Designing a minibinder against a globin from Buccinum undatum

Target globin: ALTEPQKTALKDSWKLLAGDGKTMMKSGALLFGLLFKSHPDTKKHFKHFDDATFATMDTGVGKAHGMAVFTGLGAFVSSIDDDACVNGLAKKLSRNHTARGITADDFKLLQGVFKTFLDEATGKKATNEHKAAWDALLTMLIKAHS

Starting binder: MSEEEIEKLVRNLQELVEENLKEMDQLSDEEAEKLAEIMLEILEDILFNNLDDDEAERILEAFEEQIERHLRRVIRRNRRARR

Co-folded model of the target and the binder:
């Protein structure tokens, strides 16, 4: 479970990452760009992506996937004060990803690039508290996929 | 989800759809059909993961109508260009 300061940091940083749909699509493109560059093996989970999508995430398909991921993260942020709701969301997410062959190890790879993503998405305005909060959320999601 | 949160979600999805429809304008019939299918699958996933089934279905139907109308327009334009 996240601490109260971590919950506050999630809500504060969310405004920077996903204030509107265009920002959500940009954040998605940045996050998955870092993931695919650092961990190309993760591409195996995205069978509908063509080479252009893997290269930029700036195609319609890439933008849609980025939106899907950040909408899902937004649900966690909006529910973060309700532990039962957060746990339910995490279980639902785990069931959906397990059906697609996505594992806890894949989420560890995403966690591994997330601090770099935060610095780039916020223009280096993300604080250590922001990074710790997102790391804690991703740790919870990793456990839900175990 | 509050009514305000749902309205924000729909606004964000509308922006996504508009960006995808701009891309669709530059595609062949087959490519446009594939993009539309993938978009609807992703929209369905987003809506049903975040909203009650009734609300998700109603919103999805509106986006389906918008996307399918645009797809028909693209296919019609492409057929005219092939002559």
């Amino acid at each position: 479970a996240l601490t109260e300061p971590q919950k506050t940091a999630l809500k504060d940083s969310w405004k920077l990452l996903a204030g509107d749909g265009k920002t959500m699509m940009k954040s998605g493109a940045l996050l998955f760009g870092l993931l695919f560059k650092s961990h190309p093996d993760t591409k195996k989970h995205f069978k509908h992506f063509d080479d252009a999508t893997f290269a930029t995430m700036d195609t319609g398909v890439g933008k849609a996937h980025g939106m899907a991921v950040f909408t899902g993260l937004g649900a966690f942020v909006s529910s973060i004060d309700d532990d039962a709701c957060v746990n339910g969301l995490a279980k639902k997410l785990s069931r959906n990803h397990t059906a697609r062959g996505i594992t806890a190890d894949d989420f560890k790879l995403l966690q591994g690039v997330f601090k770099t993503f935060l610095d780039e998405a916020t223009g280096k305005k993300a604080t250590n508290e922001h990074k710790a909060a997102w790391d804690a959320l991703l740790t919870m999601l990793i456990k839900a996929h175990s | 989800m509050s009514e305000e949160e749902i309205e924000k979600l729909v606004r964000n999805l509308q922006e996504l759809v508009e960006e995808n429809l701009k891309e669709m304008d530059q595609l062949s019939d087959e490519e446009a059909e594939k993009l539309a299918e993938i978009m609807l699958e992703i929209l369905e996933d987003i809506l049903f993961n975040n909203l009650d089934d009734d609300e998700a279905e109603r919103i999805l139907e509106a986006f389906e109508e918008q996307i399918e109308r645009h797809l028909r327009r693209v296919i019609r334009r492409n057929r005219r260009a092939r002559r």

Every structure and binding effect described here comes from computation, not from measurement.

Binder L40, in the second helix, has no steady contact with the target, so what does L40I do? Predicted binding stays about the same. Isoleucine makes no lasting contact either, and the starting design remains the reference, the best design so far.

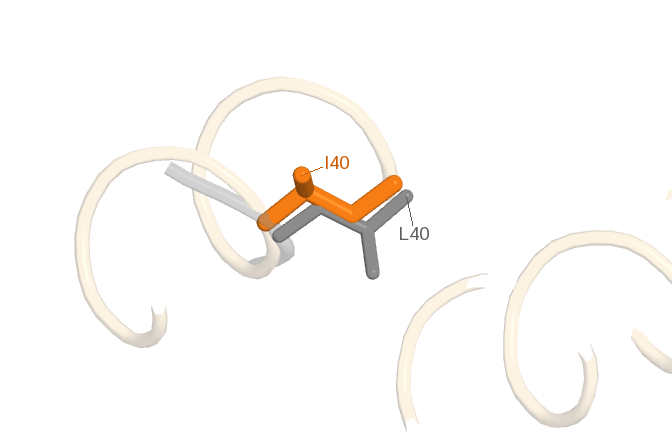
L40I, with no target residue near enough to draw; close-ups show the old side chain in gray, the new in orange and target residues in blue. The close-ups each come from a single predicted structure, whose polar contacts are dashed; the discussion ignores those that don't recur across predictions.

In the binder's first helix, N12 hydrogen-bonds to the backbone of target G21 and rests against G21, M24 and M67. How does N12F fare? The modelled interaction gets much weaker, and the binder can no longer be placed reliably. Phenylalanine is bulkier and cannot supply that side-chain hydrogen bond, and either could be responsible.

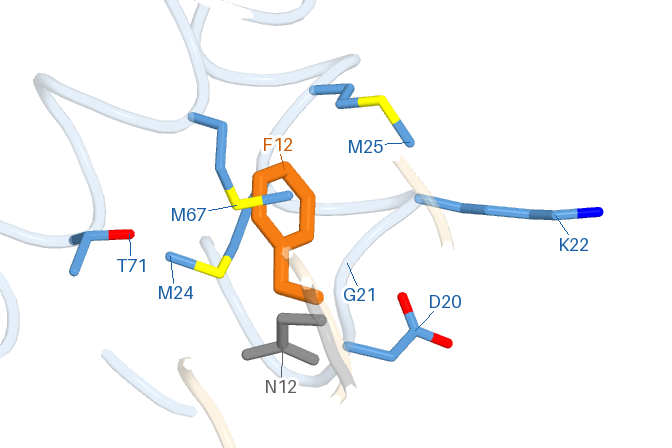
N12F overlaid on the reference pose, near target G21, M24 and M67.

Binder E23 lies against target T59 and hydrogen-bonds to the backbone of G60. What follows from E23N? Predicted binding is far weaker, with no trustworthy pose. Perhaps a shorter polar side chain can neither reach the backbone nor cover T59 well.

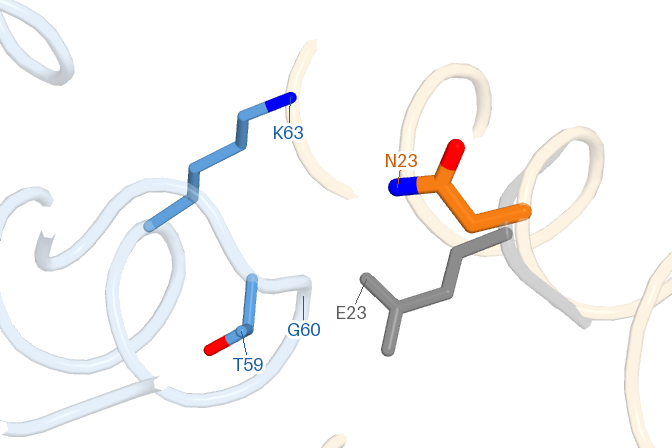
E23N overlaid on the reference pose, beside target T59, G60 and K63.

Binder E19 touches target M25 and forms a salt bridge with K63. What happens with E19M? The modelled interaction weakens sharply, and the binder's placement becomes uncertain. Methionine could suit M25, but it has no charge to pair with the lysine, which may be the cost.

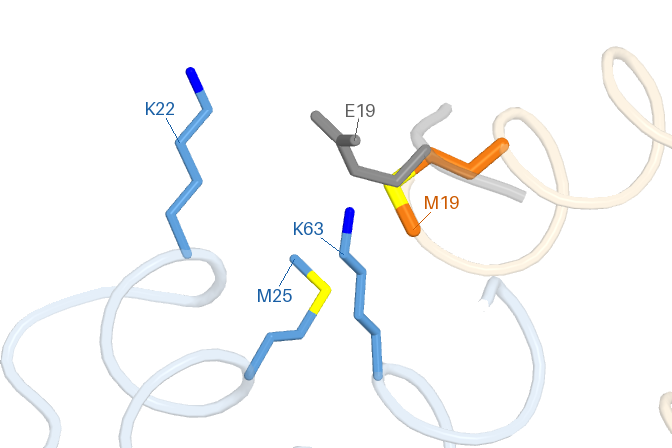
E19M with target K22, M25 and K63.

What about E31K, which reverses a charge in the binder's second helix where the glutamate has no steady target contact? Predicted binding is stronger, and this design becomes the reference. The lysine has no steady partner on the target either, so the contacts do not explain the gain.

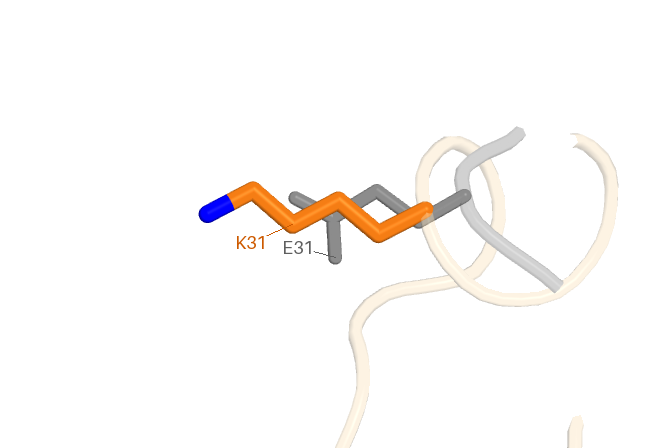
E31K, with no target residue close enough to draw.

Binder D45 also lacks a steady target contact. Where does the longer acid of D45E leave the design? The modelled interaction is essentially unchanged, and the reference stands. E45 does form a salt bridge with target R100, but water competes for exposed charges, so such a pair may add little.

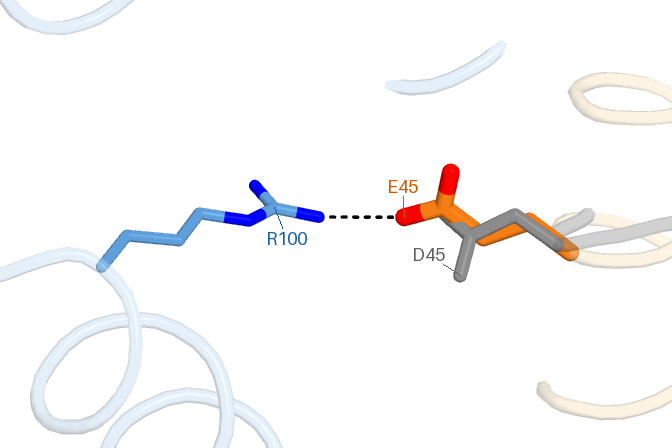
D45E with target R100.

In the current reference, binder E19 pairs with both K22 and K63 of the target and touches M25. What is the effect of E19R? Predicted binding is much weaker, and no dependable pose emerges. A positive charge beside two lysines is probably repelled. Together with E19M, this suggests that the site prefers an acid.

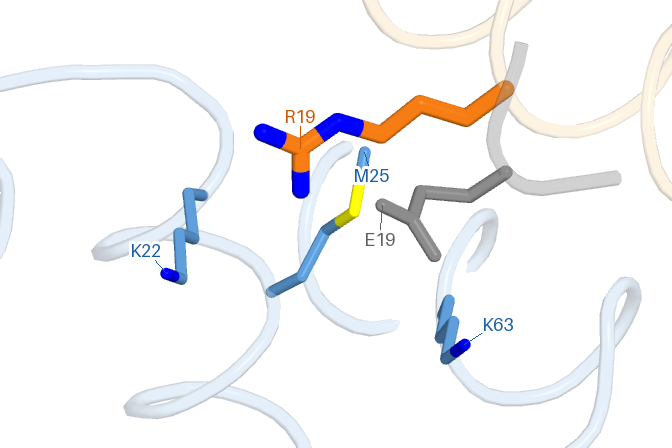
E19R with target K22, M25 and K63.

Binder N50 only grazes target T71 and A75. How does N50H compare? The modelled interaction gets stronger, and the substitution joins the reference. Histidine settles against T71, so its larger, flat ring probably covers surface that asparagine scarcely reached.

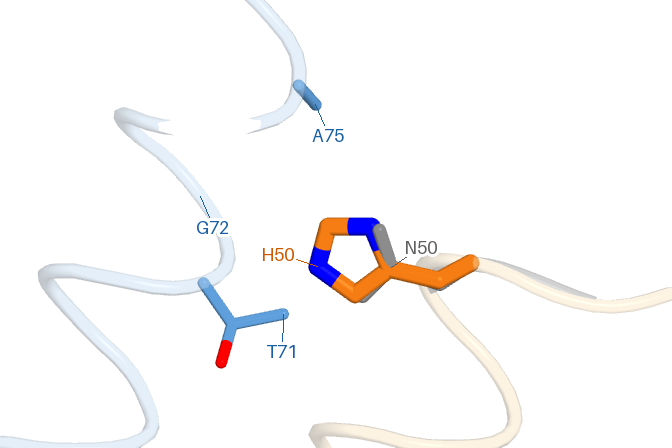
N50H with target T71, G72 and A75.

Binder M39 has no consistent contact with the target. What comes of M39V? Predicted binding is stronger, and V39 is carried forward. The valine just brushes target G60, while binder N49 stops resting against target K92. These small shifts offer no clear explanation.

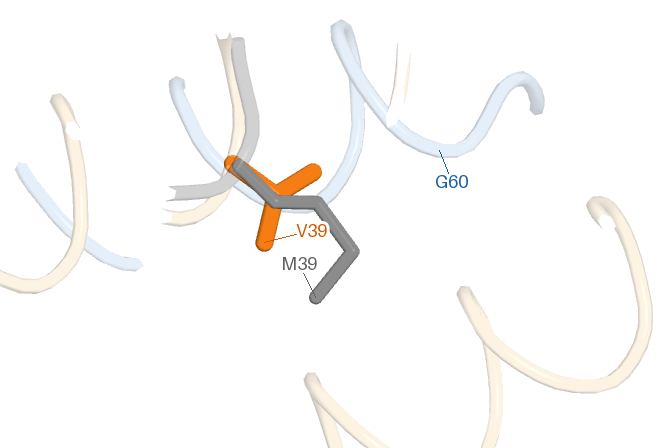
M39V near target G60.

Binder L16 sits among target M25, K63, A64 and M67. What does L16G do there? The modelled interaction gets far weaker. Glycine hardly reaches the two methionines, and although a few contacts form elsewhere, binder N12 loses target M67, E19 its salt bridge to K22, and N20 its hydrogen bond to G60. The likely cause is an emptied hydrophobic site, perhaps compounded by glycine's tendency to loosen a helix.

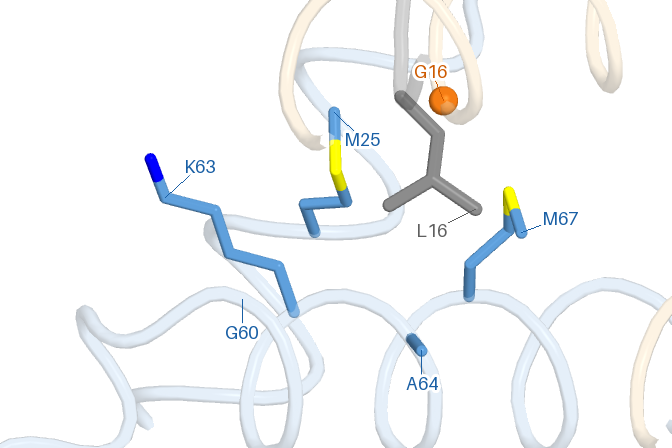
L16G with target M25, G60, K63, A64 and M67.

Binder E5 skims target S78, while E19 touches M25 and pairs with K22 and K63. What happens when E5D and E19D shorten both acids? Predicted binding holds about level, and neither is kept. D5 has no steady contact, and D19 retains only the salt bridge to K63. With methionine and arginine in mind, charge seems to matter more than length at position 19, though two changes together could mask each other.

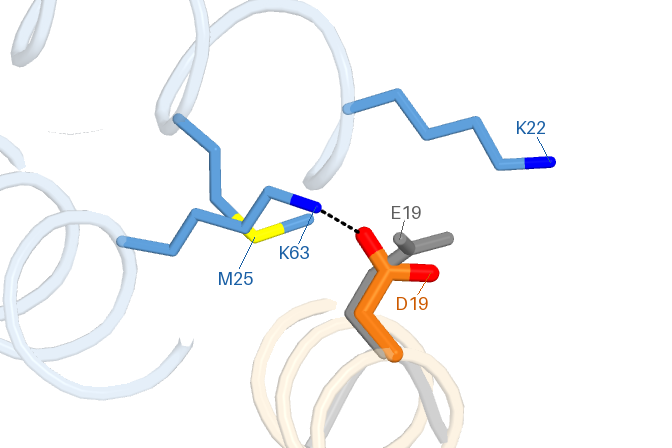
E19D with target K22, M25 and K63.

Binder E23 contacts target T59 and the backbone of G60, and binder L35 leans on G60. How do E23L and L35T fare together? The modelled interaction gets stronger, and both enter the reference. L23 lies against T59 and K63, while T35 only lightly touches G60 and V61. Binder L13 now meets target M67 and V39 meets A64, but E15 no longer rests on G21 and E19 loses both salt bridges, so those bridges are not indispensable. Leucine may replace the hydrogen bond with nonpolar contact in a way asparagine could not, but neither substitution can be credited alone.

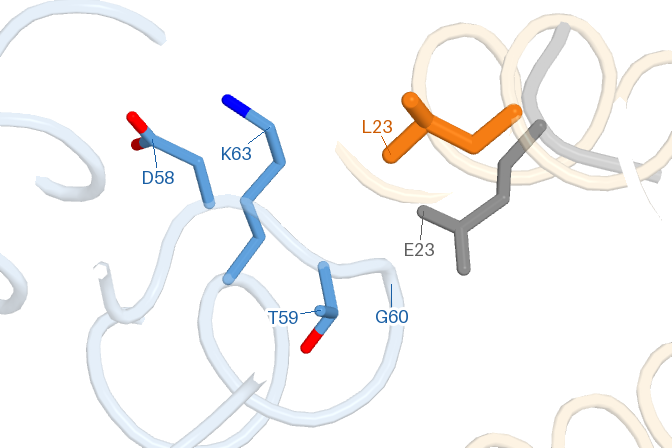
E23L with target D58, T59, G60 and K63.

What does E5D do by itself, given that binder E5 makes only glancing contact with target S78? Predicted binding hardly moves, and the reference is retained. Aspartate loses that faint contact, which apparently contributes little.

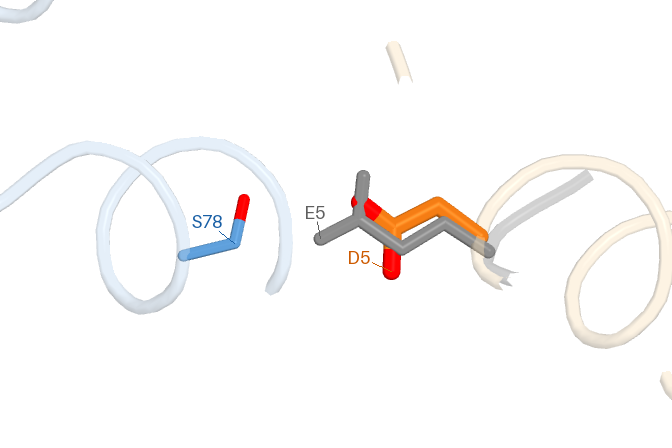
E5D near target S78.

Binder L23 rests on target T59 and K63, and binder I38 on H48 and V61. What results from L23F with I38R? Predicted binding is weaker. F23 contacts T59 and G60 instead of K63, R38 keeps the same neighbours, and binder E19 regains its salt bridge to K63. The ring may fit less well than leucine, or the charge may be unwelcome beside V61; this round cannot separate the two.

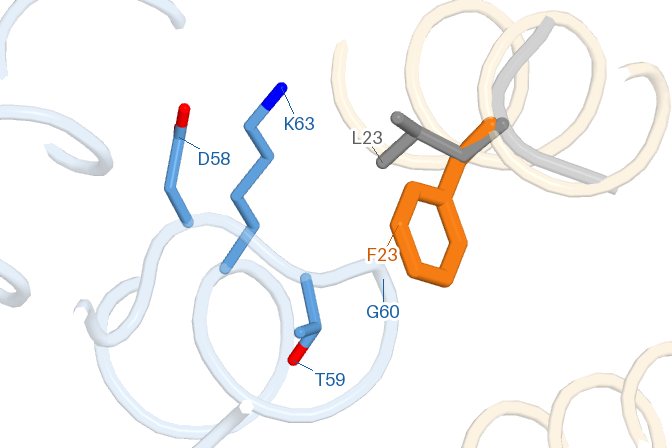
L23F with target D58, T59, G60 and K63.

Binder L16 still nestles among target M25, K63, A64 and M67. How does its isomer fare in L16I? The modelled interaction becomes much weaker, and the pose is no longer reliable. Isoleucine is similarly hydrophobic but branches nearer the backbone. Along with the glycine result, this suggests a site that needs leucine's shape as well as its bulk.

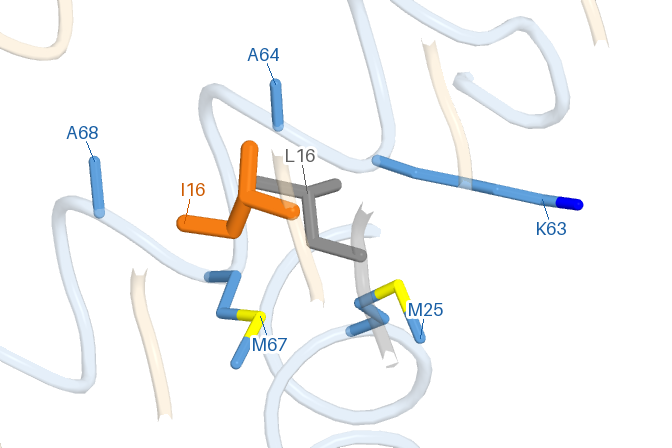
L16I with target M25, K63, A64, M67 and A68.

In the reference, binder N49 touches and hydrogen-bonds to target K92. What changes with N49K? Predicted binding is about the same, so asparagine stays. K49 holds K92 through a backbone hydrogen bond, which may be why the side chain matters little.

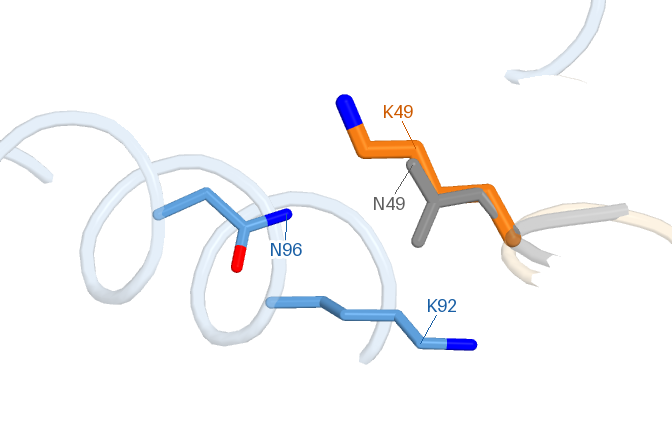
N49K with target K92 and N96.

Binder I42 sits against target A64. What does I42G do? Predicted binding is far weaker. Glycine scarcely reaches A64, and binder L13 and N20 lose target M67 and G60, even as E15 and E19 gain contacts with G21 and K63. A small alanine on the target probably needs a substantial side chain opposite it, and glycine may also destabilize the helix.

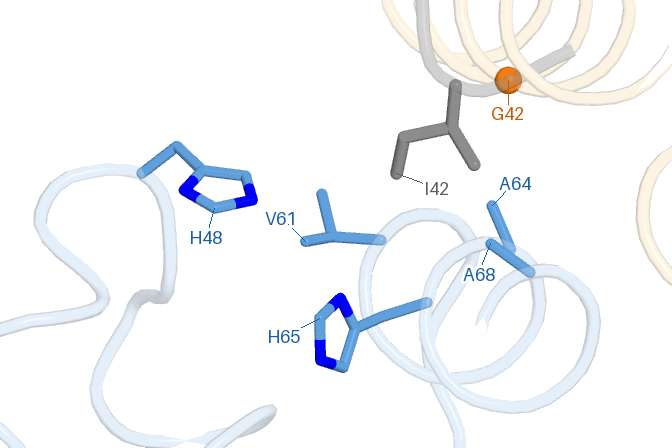
I42G with target H48, V61, A64, H65 and A68.

With binder E5 at the fringe of target S78 and I42 against A64, what do E5Y and I42N bring? The modelled interaction weakens greatly. Y5 only brushes A75 and S78, N42 still contacts A64, and binder E15 gains contact with target G21. A polar amide on a nonpolar patch is a plausible cause, consistent with I42G, but the tyrosine cannot be ruled out.

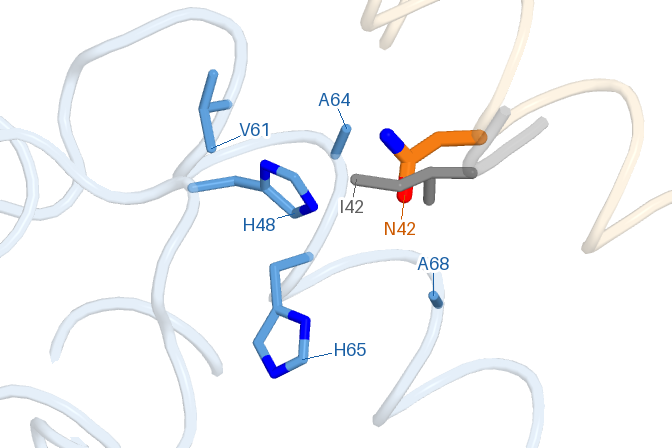
I42N with target H48, V61, A64, H65 and A68.

Binder E15 hydrogen-bonds to the backbone of target G21 and K22, close to the like charge of D20. What is the effect of E15Q? Predicted binding is much the same, and the substitution is not kept. Glutamine preserves the hydrogen bonds and also rests on G21, suggesting that those bonds matter more than the nearby repulsion.

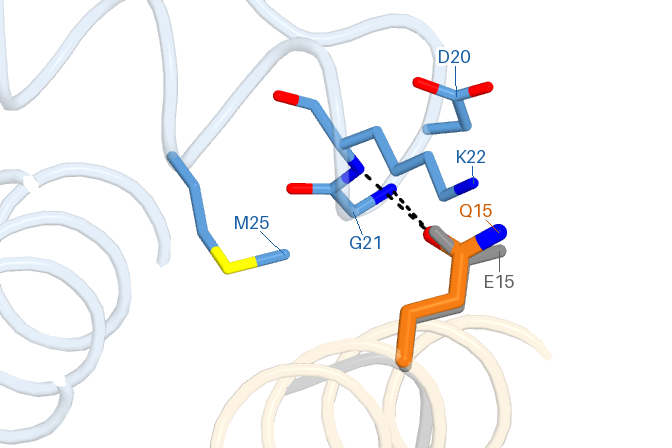
E15Q with target D20, G21, K22 and M25.

The best design overall is the reference from round 12, carrying E23L, E31K, L35T, M39V and N50H. Its predicted binding is far stronger than that of the start, and its interface is modelled with confidence.

Final binder: MSEEEIEKLVRNLQELVEENLKLMDQLSDEKAEKTAEIVLEILEDILFNHLDDDEAERILEAFEEQIERHLRRVIRRNRRARR

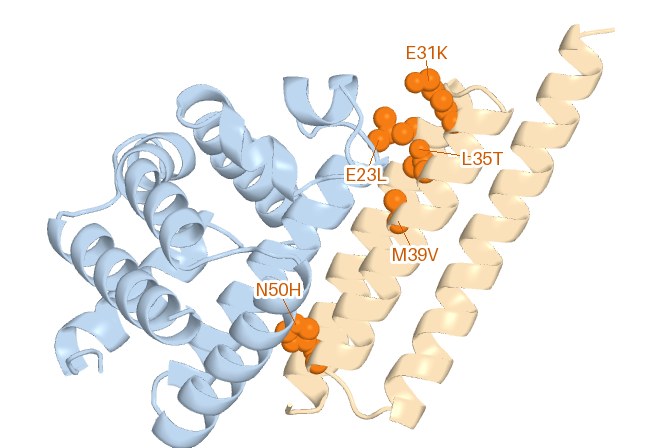
The final complex, with the target pale blue, the binder pale orange and side chains that differ from the start as orange spheres.

So what does this target want from a binder? The predictions favor a nonpolar core, with binder L16 against target M25, K63, A64 and M67, and I42 against A64. Binder L13, I38, V39 and I46 extend that surface over target H48, V61, A64, M67, A68 and T71, though their individual contributions are less certain. At the edges, the predictions favor histidine at 50 against target T71 and leucine at 23 against T59 and K63, the latter in company with T35. They also favor K31 and V39, for reasons the contacts leave open.

Around the core, binder N12, E15 and N20 hydrogen-bond to the target backbone at G21, K22 and G60, and glutamine serves about equally at 15. An acid is favored at 19, near the target's lysines. Binder positions 5, 40, 45 and 49 tolerate the single changes tried.

The predictions argue against glycine at 16 or 42, isoleucine at 16, phenylalanine at 12, methionine or arginine at 19, and asparagine at 23. They also disfavor F23 with R38, and Y5 with N42, each tested only as a pair.